Researcher: The target is a gene transfer agent family protein from Ancylobacter, with the sequence: MTAMVANPHRGQVSLVAGEATYTLSMSINAMCALEAHLGRPMGAVMTDILAMHGDPSRMSLTLLRAVLWAALRDHHSVDEAKAGEVMGEVGLPSALAGVTQAFTLAFPAKKAGADVRPPAATG

The starting minibinder is: SKRPWTPRQRRIAMAISQTKLIIGLAKAEISFLDIYGGPDAEEKIRELEAKIAEVKAELAELRRELAQ

Structure prediction before any mutation:
């Protein structure tokens, strides 16, 4: 596992490959760049990334590369070809884990978790 | 202060980590849809909630296997 949360309060994830460290962030600007590049809404992108986990028939190298490219933009000057090199360097499992964590940090659960909890007193 | 994991323990720990990633992303998609979802958002959210429940059951099984 080479994907680690670098700074969760800033939505940052590190991918490590040997001595290289790449910082990922799924910022608003990253997501806008990705939508413009793919022509797809972010919900559909997240659904497809989710499907890649545990189902090799759903793996899309071009989608994963595009998402990684977008996630790298805030911290590194890279085009998609370089993102592909990074993807190969860290390995597909680490790249998938990294972009997954970046999305997770971009959309944190509202106060105290995914399940709705009543804010009013229930007892 | 930690002992090295056996190959079996490493495989199960990796599966646990991957399972947690699935749960996190599914929750992130629910959060996105709750804010920006269109007319089908509630159906998709229910599908994601069902996925989370299924994957949490898998996580529990993996944790039992790691304890063996």
């Amino acid at each position: 596992m080479t994907a680690m949360v670098a700074n969760p309060h800033r939505g940052q994830v590190s991918l490590v490959a040997g001595e290289a460290t790449y910082t990922l962030s799924m910022s608003i600007n990253a997501m806008c760049a990705l939508e413009a590049h793919l022509g797809r809404p972010m919900g559909a992108v997240m659904t497809d990334i989710l499907a890649m986990h545990g189902d090799p028939s759903r793996m899309s190298l071009t989608l994963l590369r595009a998402v990684l490219w977008a996630a790298l933009r805030d911290h590194h000057s890279v085009d998609e070809a370089k993102a592909g090199e990074v993807m190969g360097e860290v390995g597909l499992p680490s790249a998938l884990a990294g972009v997954t964590q970046a999305f997770t940090l971009a959309f944190p659960a509202k106060k105290a978790g995914a399940d709705v909890r009543p804010p009013a007193a229930t007892g | 202060s930690k002992r090295p994991w056996t190959p079996r323990q490493r495989r199960i720990a990796m599966a646990i980590s991957q399972t947690k990633l699935i749960i996190g992303l599914a929750k992130a998609e629910i959060s996105f849809l709750d804010i920006y979802g269109g007319p089908d958002a509630e159906e998709k959210i229910r599908e994601l909630e069902a996925k989370i429940a299924e994957v949490k059951a898998e996580l529990a099984e993996l944790r039992r296997e790691l304890a063996q």

Modeller: Structures and outcomes alike are computed, not measured, with binding changes reflecting how a prediction model rates each variant's interface.

Researcher: What do S31N and F32Y do in the binder's first helix?

Modeller: They are predicted to strengthen binding, and this candidate becomes the reference, the design that further replacements build on. Where S31 only grazes the target's loop at F107, P108 and A109, the longer N31 hydrogen-bonds to the P108 backbone. Y32 keeps the phenylalanine's contacts with target M42, G43, M46 and F107. The new bond may explain the gain, but neither replacement is tested alone.

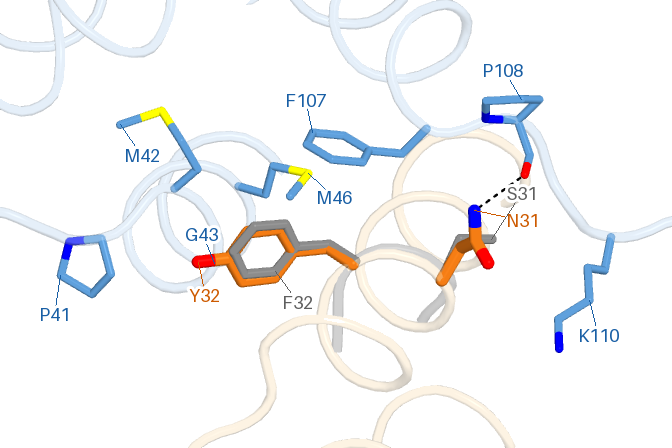
S31N and F32Y near target M42, M46, F107 and P108, with old side chains gray, new ones orange and target residues blue. Here and below, any dashes link polar atoms that lie close in one sampled model; the description keeps to bonds found in a majority of the models.

Researcher: How about I22L, K27F, N31Y and Y32F, in the same helix?

Modeller: That candidate ranks far lower. Y31 lies against target F107 and A109 but gives up the backbone hydrogen bond, a plausible cost, and binder L21 loses its contact with target Q101. Positions 22 and 32 keep their partners, while 27 has no stable contact either way.

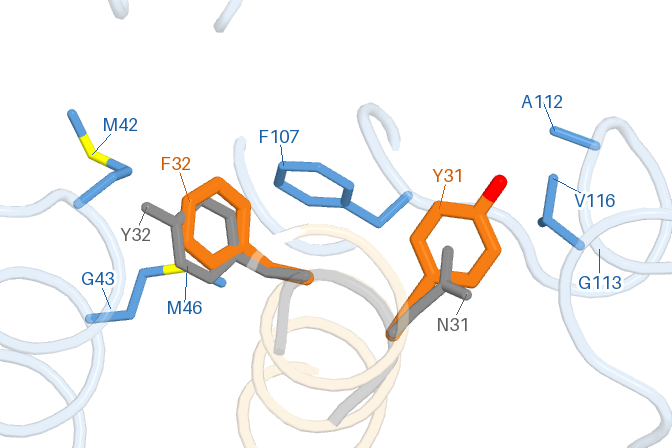
Y32F and N31Y near target M42, G43, M46 and F107.

Researcher: What if I22A, G24H and A28W accompany L48F in the second helix?

Modeller: They are computed to be highly unfavorable, and no reliable bound structure emerges. In the reference, binder I22 rests on target L50 and H53, while G24 and A28 skim the surface around target T104. Alanine may remove useful packing, and the large rings may not fit where the helix runs so close.

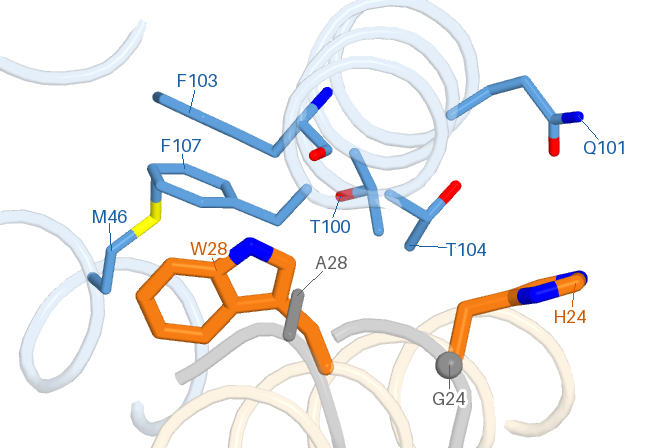
A28W and G24H with target M46, F103, T104 and F107.

Researcher: And Q18I with L21S, earlier in the first helix?

Modeller: The pair is predicted to weaken binding greatly. L21 spans target H53, A97, T100 and Q101, whereas the small serine just reaches T100. Position 18 gains only a glancing contact with target H53, which seems a poor exchange for the leucine's nonpolar surface.

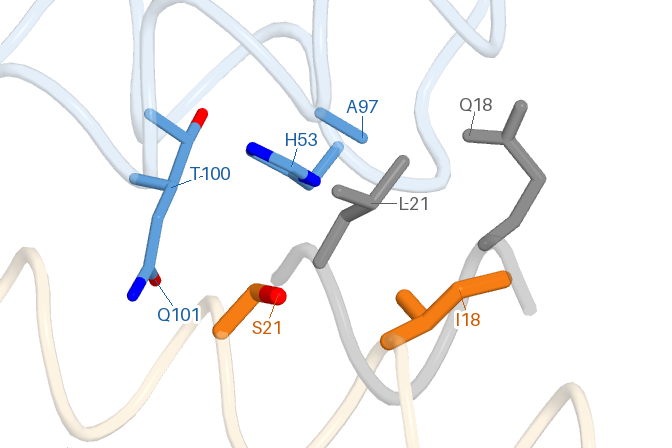
L21S and Q18I near target H53, A97, T100 and Q101.

Researcher: How does L21S fare alongside L25Q?

Modeller: It ranks far lower, with no dependable placement on the target. Binder L25 normally sits amid target M46, I49, L50, T100 and F103. Making both leucines polar probably strips too much hydrophobic packing, but since L21S is present, this says little about glutamine itself.

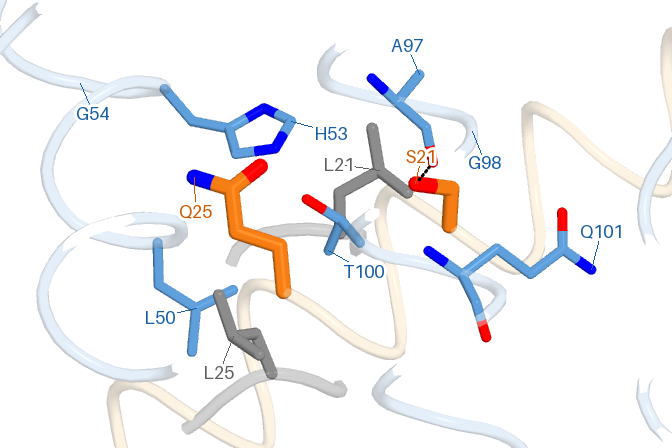
L25Q and L21S with target L50, H53, A97 and T100.

Researcher: What comes of I22V, L25F, A26G and L48V?

Modeller: They are predicted to be very harmful. F25 keeps the leucine's packing partners, but the backbone hydrogen bond with target T104 disappears. V22 and G26 let go of target L50, although V48 now leans on it, and binder K44 leaves target T47. A rigid ring beside trimmed neighbors may change how the helix sits, and glycine can destabilize a helix.

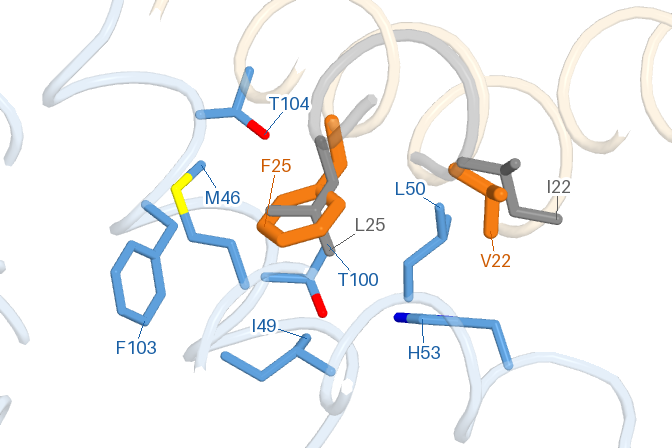
L25F and I22V among target M46, I49, L50, H53 and T104.

Researcher: Take E29M and Y32H in the first helix, with K44L and L48M in the second.

Modeller: Predicted binding weakens sharply. M29 still meets target M46 and T47 but lacks the glutamate's hydrogen bond to T47. The smaller H32 ring no longer covers target M42 and G43, and L44 loses the lysine's contact with T47. Closer packing of M48 on target L50 apparently cannot compensate.

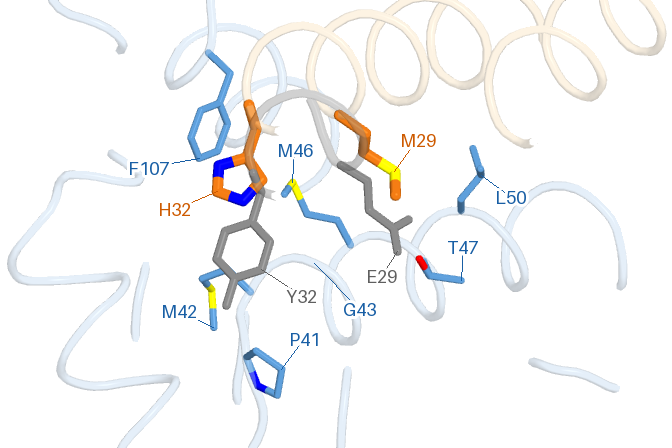
Y32H and E29M near target M42, G43, M46, T47 and F107.

Researcher: What about G24N, L25Y, N31W and K44N?

Modeller: The set is predicted to be strongly deleterious, and the complex is too uncertain to read. Tyrosine may crowd the site L25 fills, and tryptophan is unlikely to reproduce N31's bond to target P108, but both are inferences from the reference.

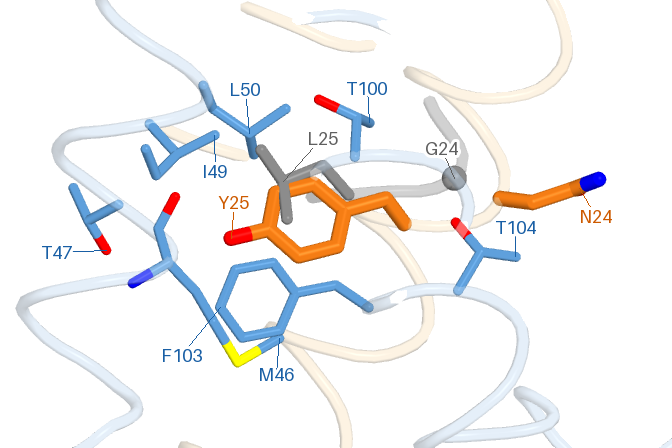
L25Y and G24N with target M46, I49, L50, T100 and T104.

Researcher: And the neighboring replacements A28E and E29I?

Modeller: They rank far below the reference. E28 presses on target T104 and F107, bringing a charge to a mostly nonpolar patch that alanine only brushes. I29 keeps target M46 and trades the T47 hydrogen bond for packing against L50. Binder L21, L25 and Y32 also lose contacts, suggesting a disturbance along the helix.

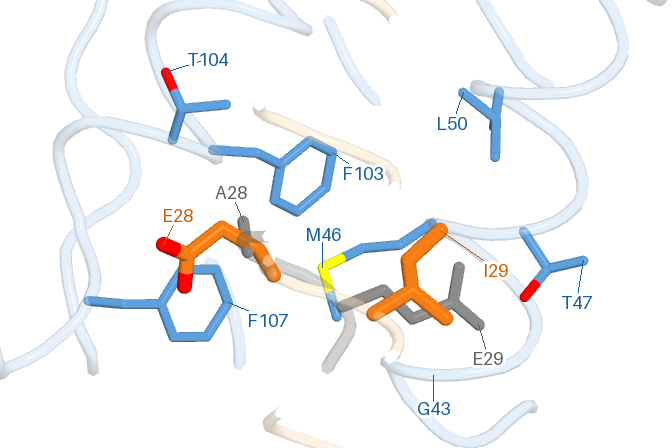
E29I and A28E near target M46, T47, L50, T104 and F107.

Researcher: How do L21N, A26F, Y32M and D34R compare?

Modeller: They are computed to be very unfavorable, leaving no trustworthy arrangement. Binder D34 has no lasting target contact in the reference, so likelier causes are losing the L21 and Y32 packing, or adding a ring at 26 beside target L50.

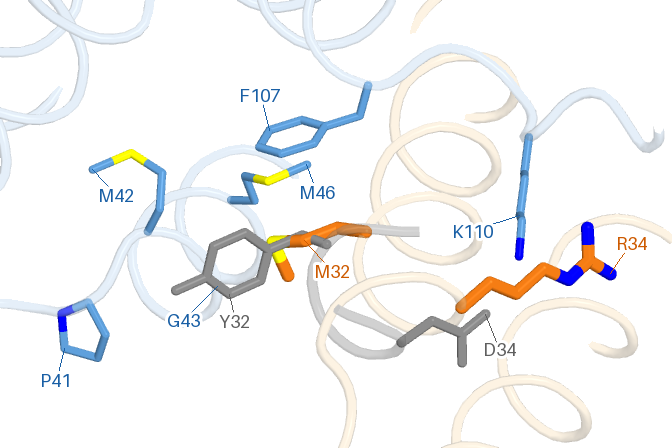
Y32M and D34R with target M42, M46, F107 and K110.

Researcher: What happens with L25K and E29S?

Modeller: Binding is predicted to weaken greatly, and the binder cannot be placed with confidence. Lysine would put a charge among target M46, I49 and L50, where burial is probably costly. Serine may be too short to replace the glutamate's contacts with target M46 and T47.

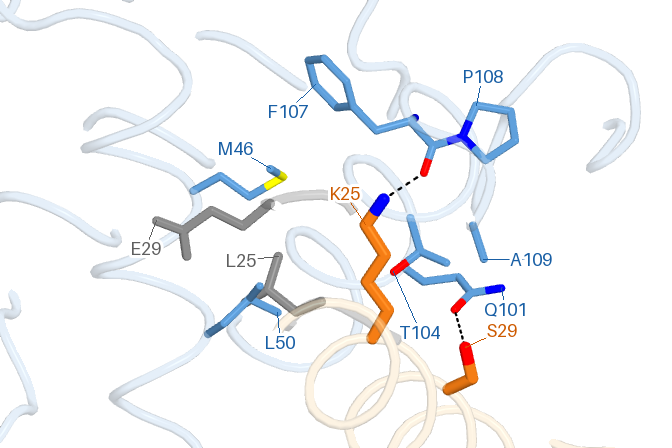
L25K and E29S with target M46, L50, T104 and F107.

Researcher: What about G24A, L25Q, E29I and I35R, all in the first helix?

Modeller: This candidate ranks higher and becomes the reference. Unlike I35, R35 reaches the target loop, lying along F107, P108 and K110 and hydrogen-bonding to the P108 backbone. Q25 loses the backbone bond with target T104 but still packs against I49, L50 and T100, and it hydrogen-bonds to T100 and the M46 backbone. Those partners may let a neutral amide suit this largely nonpolar site.

I29 again exchanges target T47 for L50, and A24 lightly meets target T100 and T104. Binder A26, A28 and Y36 gain packing on target L50, F103 and F107 respectively, while L21 loses target Q101 and K44 loses T47. Both L25Q and E29I also occur in much poorer candidates, so context seems to matter, and no single replacement earns the credit.

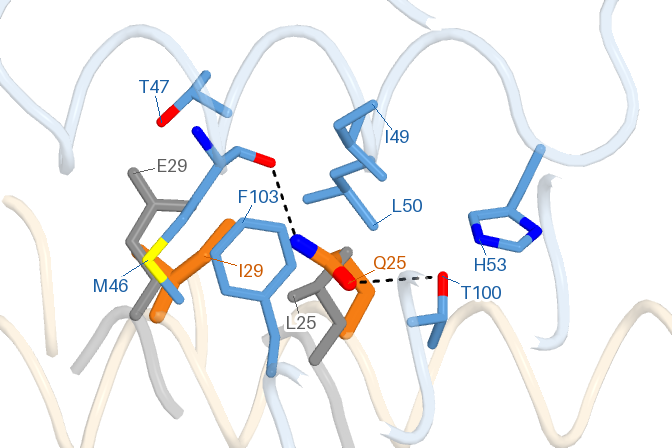
L25Q and E29I among target M46, T47, I49, L50 and T100.

Researcher: From there, what do A28G and R35K do?

Modeller: They are predicted to be very harmful. K35 keeps the charge but none of the arginine's loop contacts, so charge alone seems insufficient. G28 loses the packing on target F103, and binder Q25 loses target I49 and its bond to T100. Gains elsewhere, including a hydrogen bond from binder Q18 to target H53, appear not to offset this.

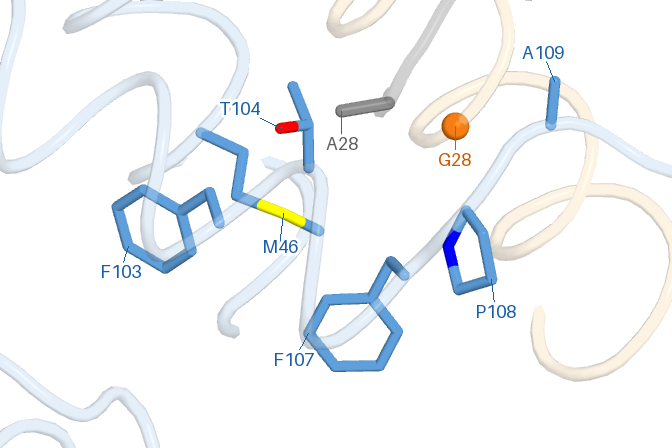
A28G near target F103, F107, P108 and A109.

Researcher: And A26L with Y36R?

Modeller: The pair is predicted to be neutral, so the reference stays. L26 rests on target L50 just as alanine does. R36 gives up the tyrosine's contact with target F107, and binder Q25 loses its bond to target T100. Either those contacts matter little or the larger leucine makes up for them.

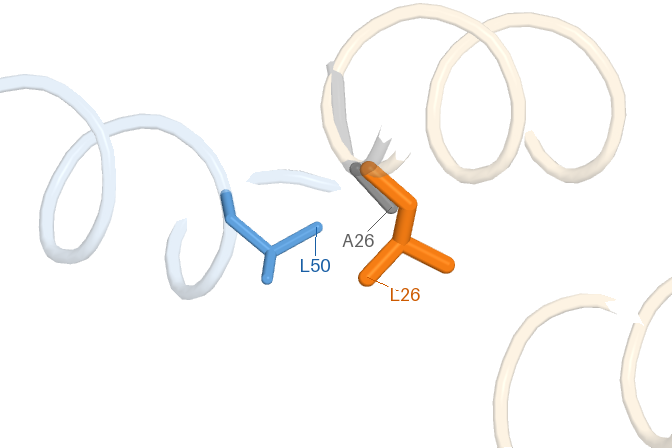
A26L beside target L50.

Researcher: What if Y36R comes with A28L instead?

Modeller: That ranks far lower and yields no credible bound structure. Since Y36R is tolerated in the previous candidate, suspicion falls on A28L. The space where alanine meets target F103 is probably too shallow for leucine.

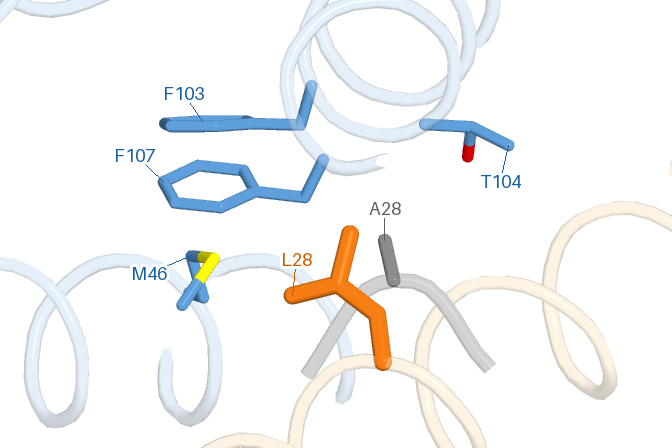
A28L with target M46, F103, T104 and F107.

Researcher: How do L21I and A28V fare?

Modeller: They are computed to be strongly unfavorable, which the contacts do not explain. I21 retains target H53, A97 and T100, and V28 adds target T104 and F107 to F103. Both side chains branch close to the backbone, which may suit the helix or its snug fit less well.

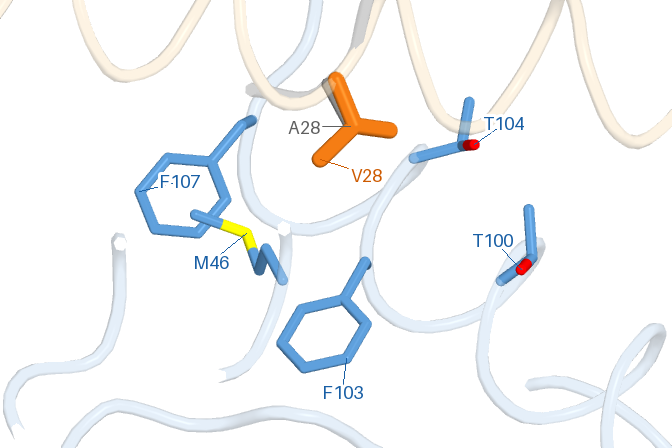
A28V near target F103, T104 and F107.

Researcher: And I22T with A28F?

Modeller: They are predicted to be highly deleterious, with the binder's position left uncertain. Threonine offers less nonpolar surface than I22 presents to target H53, and a ring in place of A28 may collide with the target around F103.

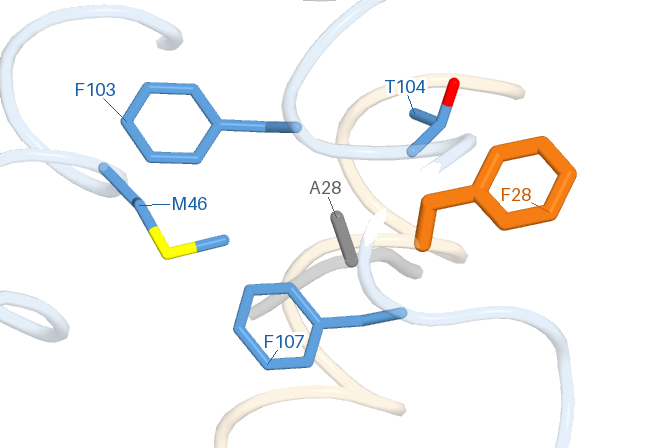
A28F with target M46, F103, T104 and F107.

Researcher: Which design comes out best overall?

Modeller: The one carrying G24A, L25Q, E29I, S31N, F32Y and I35R. It ranks far higher than the start, with a confidently predicted interface, and its sequence is: SKRPWTPRQRRIAMAISQTKLIIAQAKAIINYLDRYGGPDAEEKIRELEAKIAEVKAELAELRRELAQ

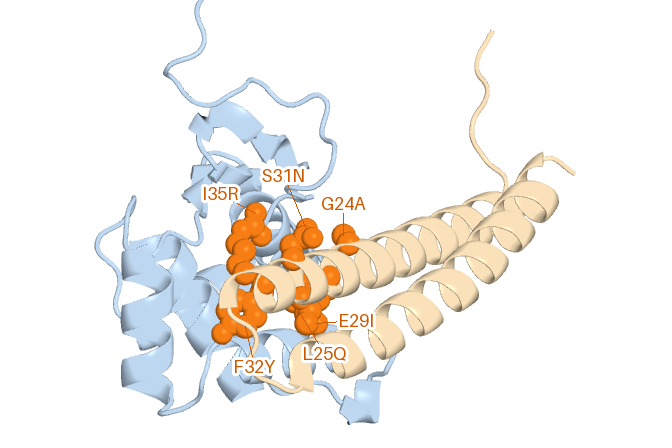
The whole final complex, with the target pale blue, the binder pale orange and side chains that differ from the start as orange spheres.

Researcher: So what does this target want from a binder?

Modeller: The predictions favor one helix laid closely along the target's largely nonpolar helical surface and the adjoining loop. They favor leucine at binder position 21 against target H53, A97 and T100, and isoleucine at 22 beside H53. At 25, leucine or a hydrogen-bonded glutamine fits, the latter accompanied by isoleucine at 29 against target M46 and L50. A tyrosine or phenylalanine ring at 32 covers target M42, G43, M46 and F107. At the loop, they favor donors that reach the backbone of target F107 and P108, here asparagine at 31 and arginine at 35.

They also favor keeping alanine at 28, since every candidate that changes it ranks far lower. They disfavor small polar residues at 21, rings or lysine at 25, bulky aromatics at 31 and lysine at 35. Because the replacements always come in groups, each of these preferences is an inference.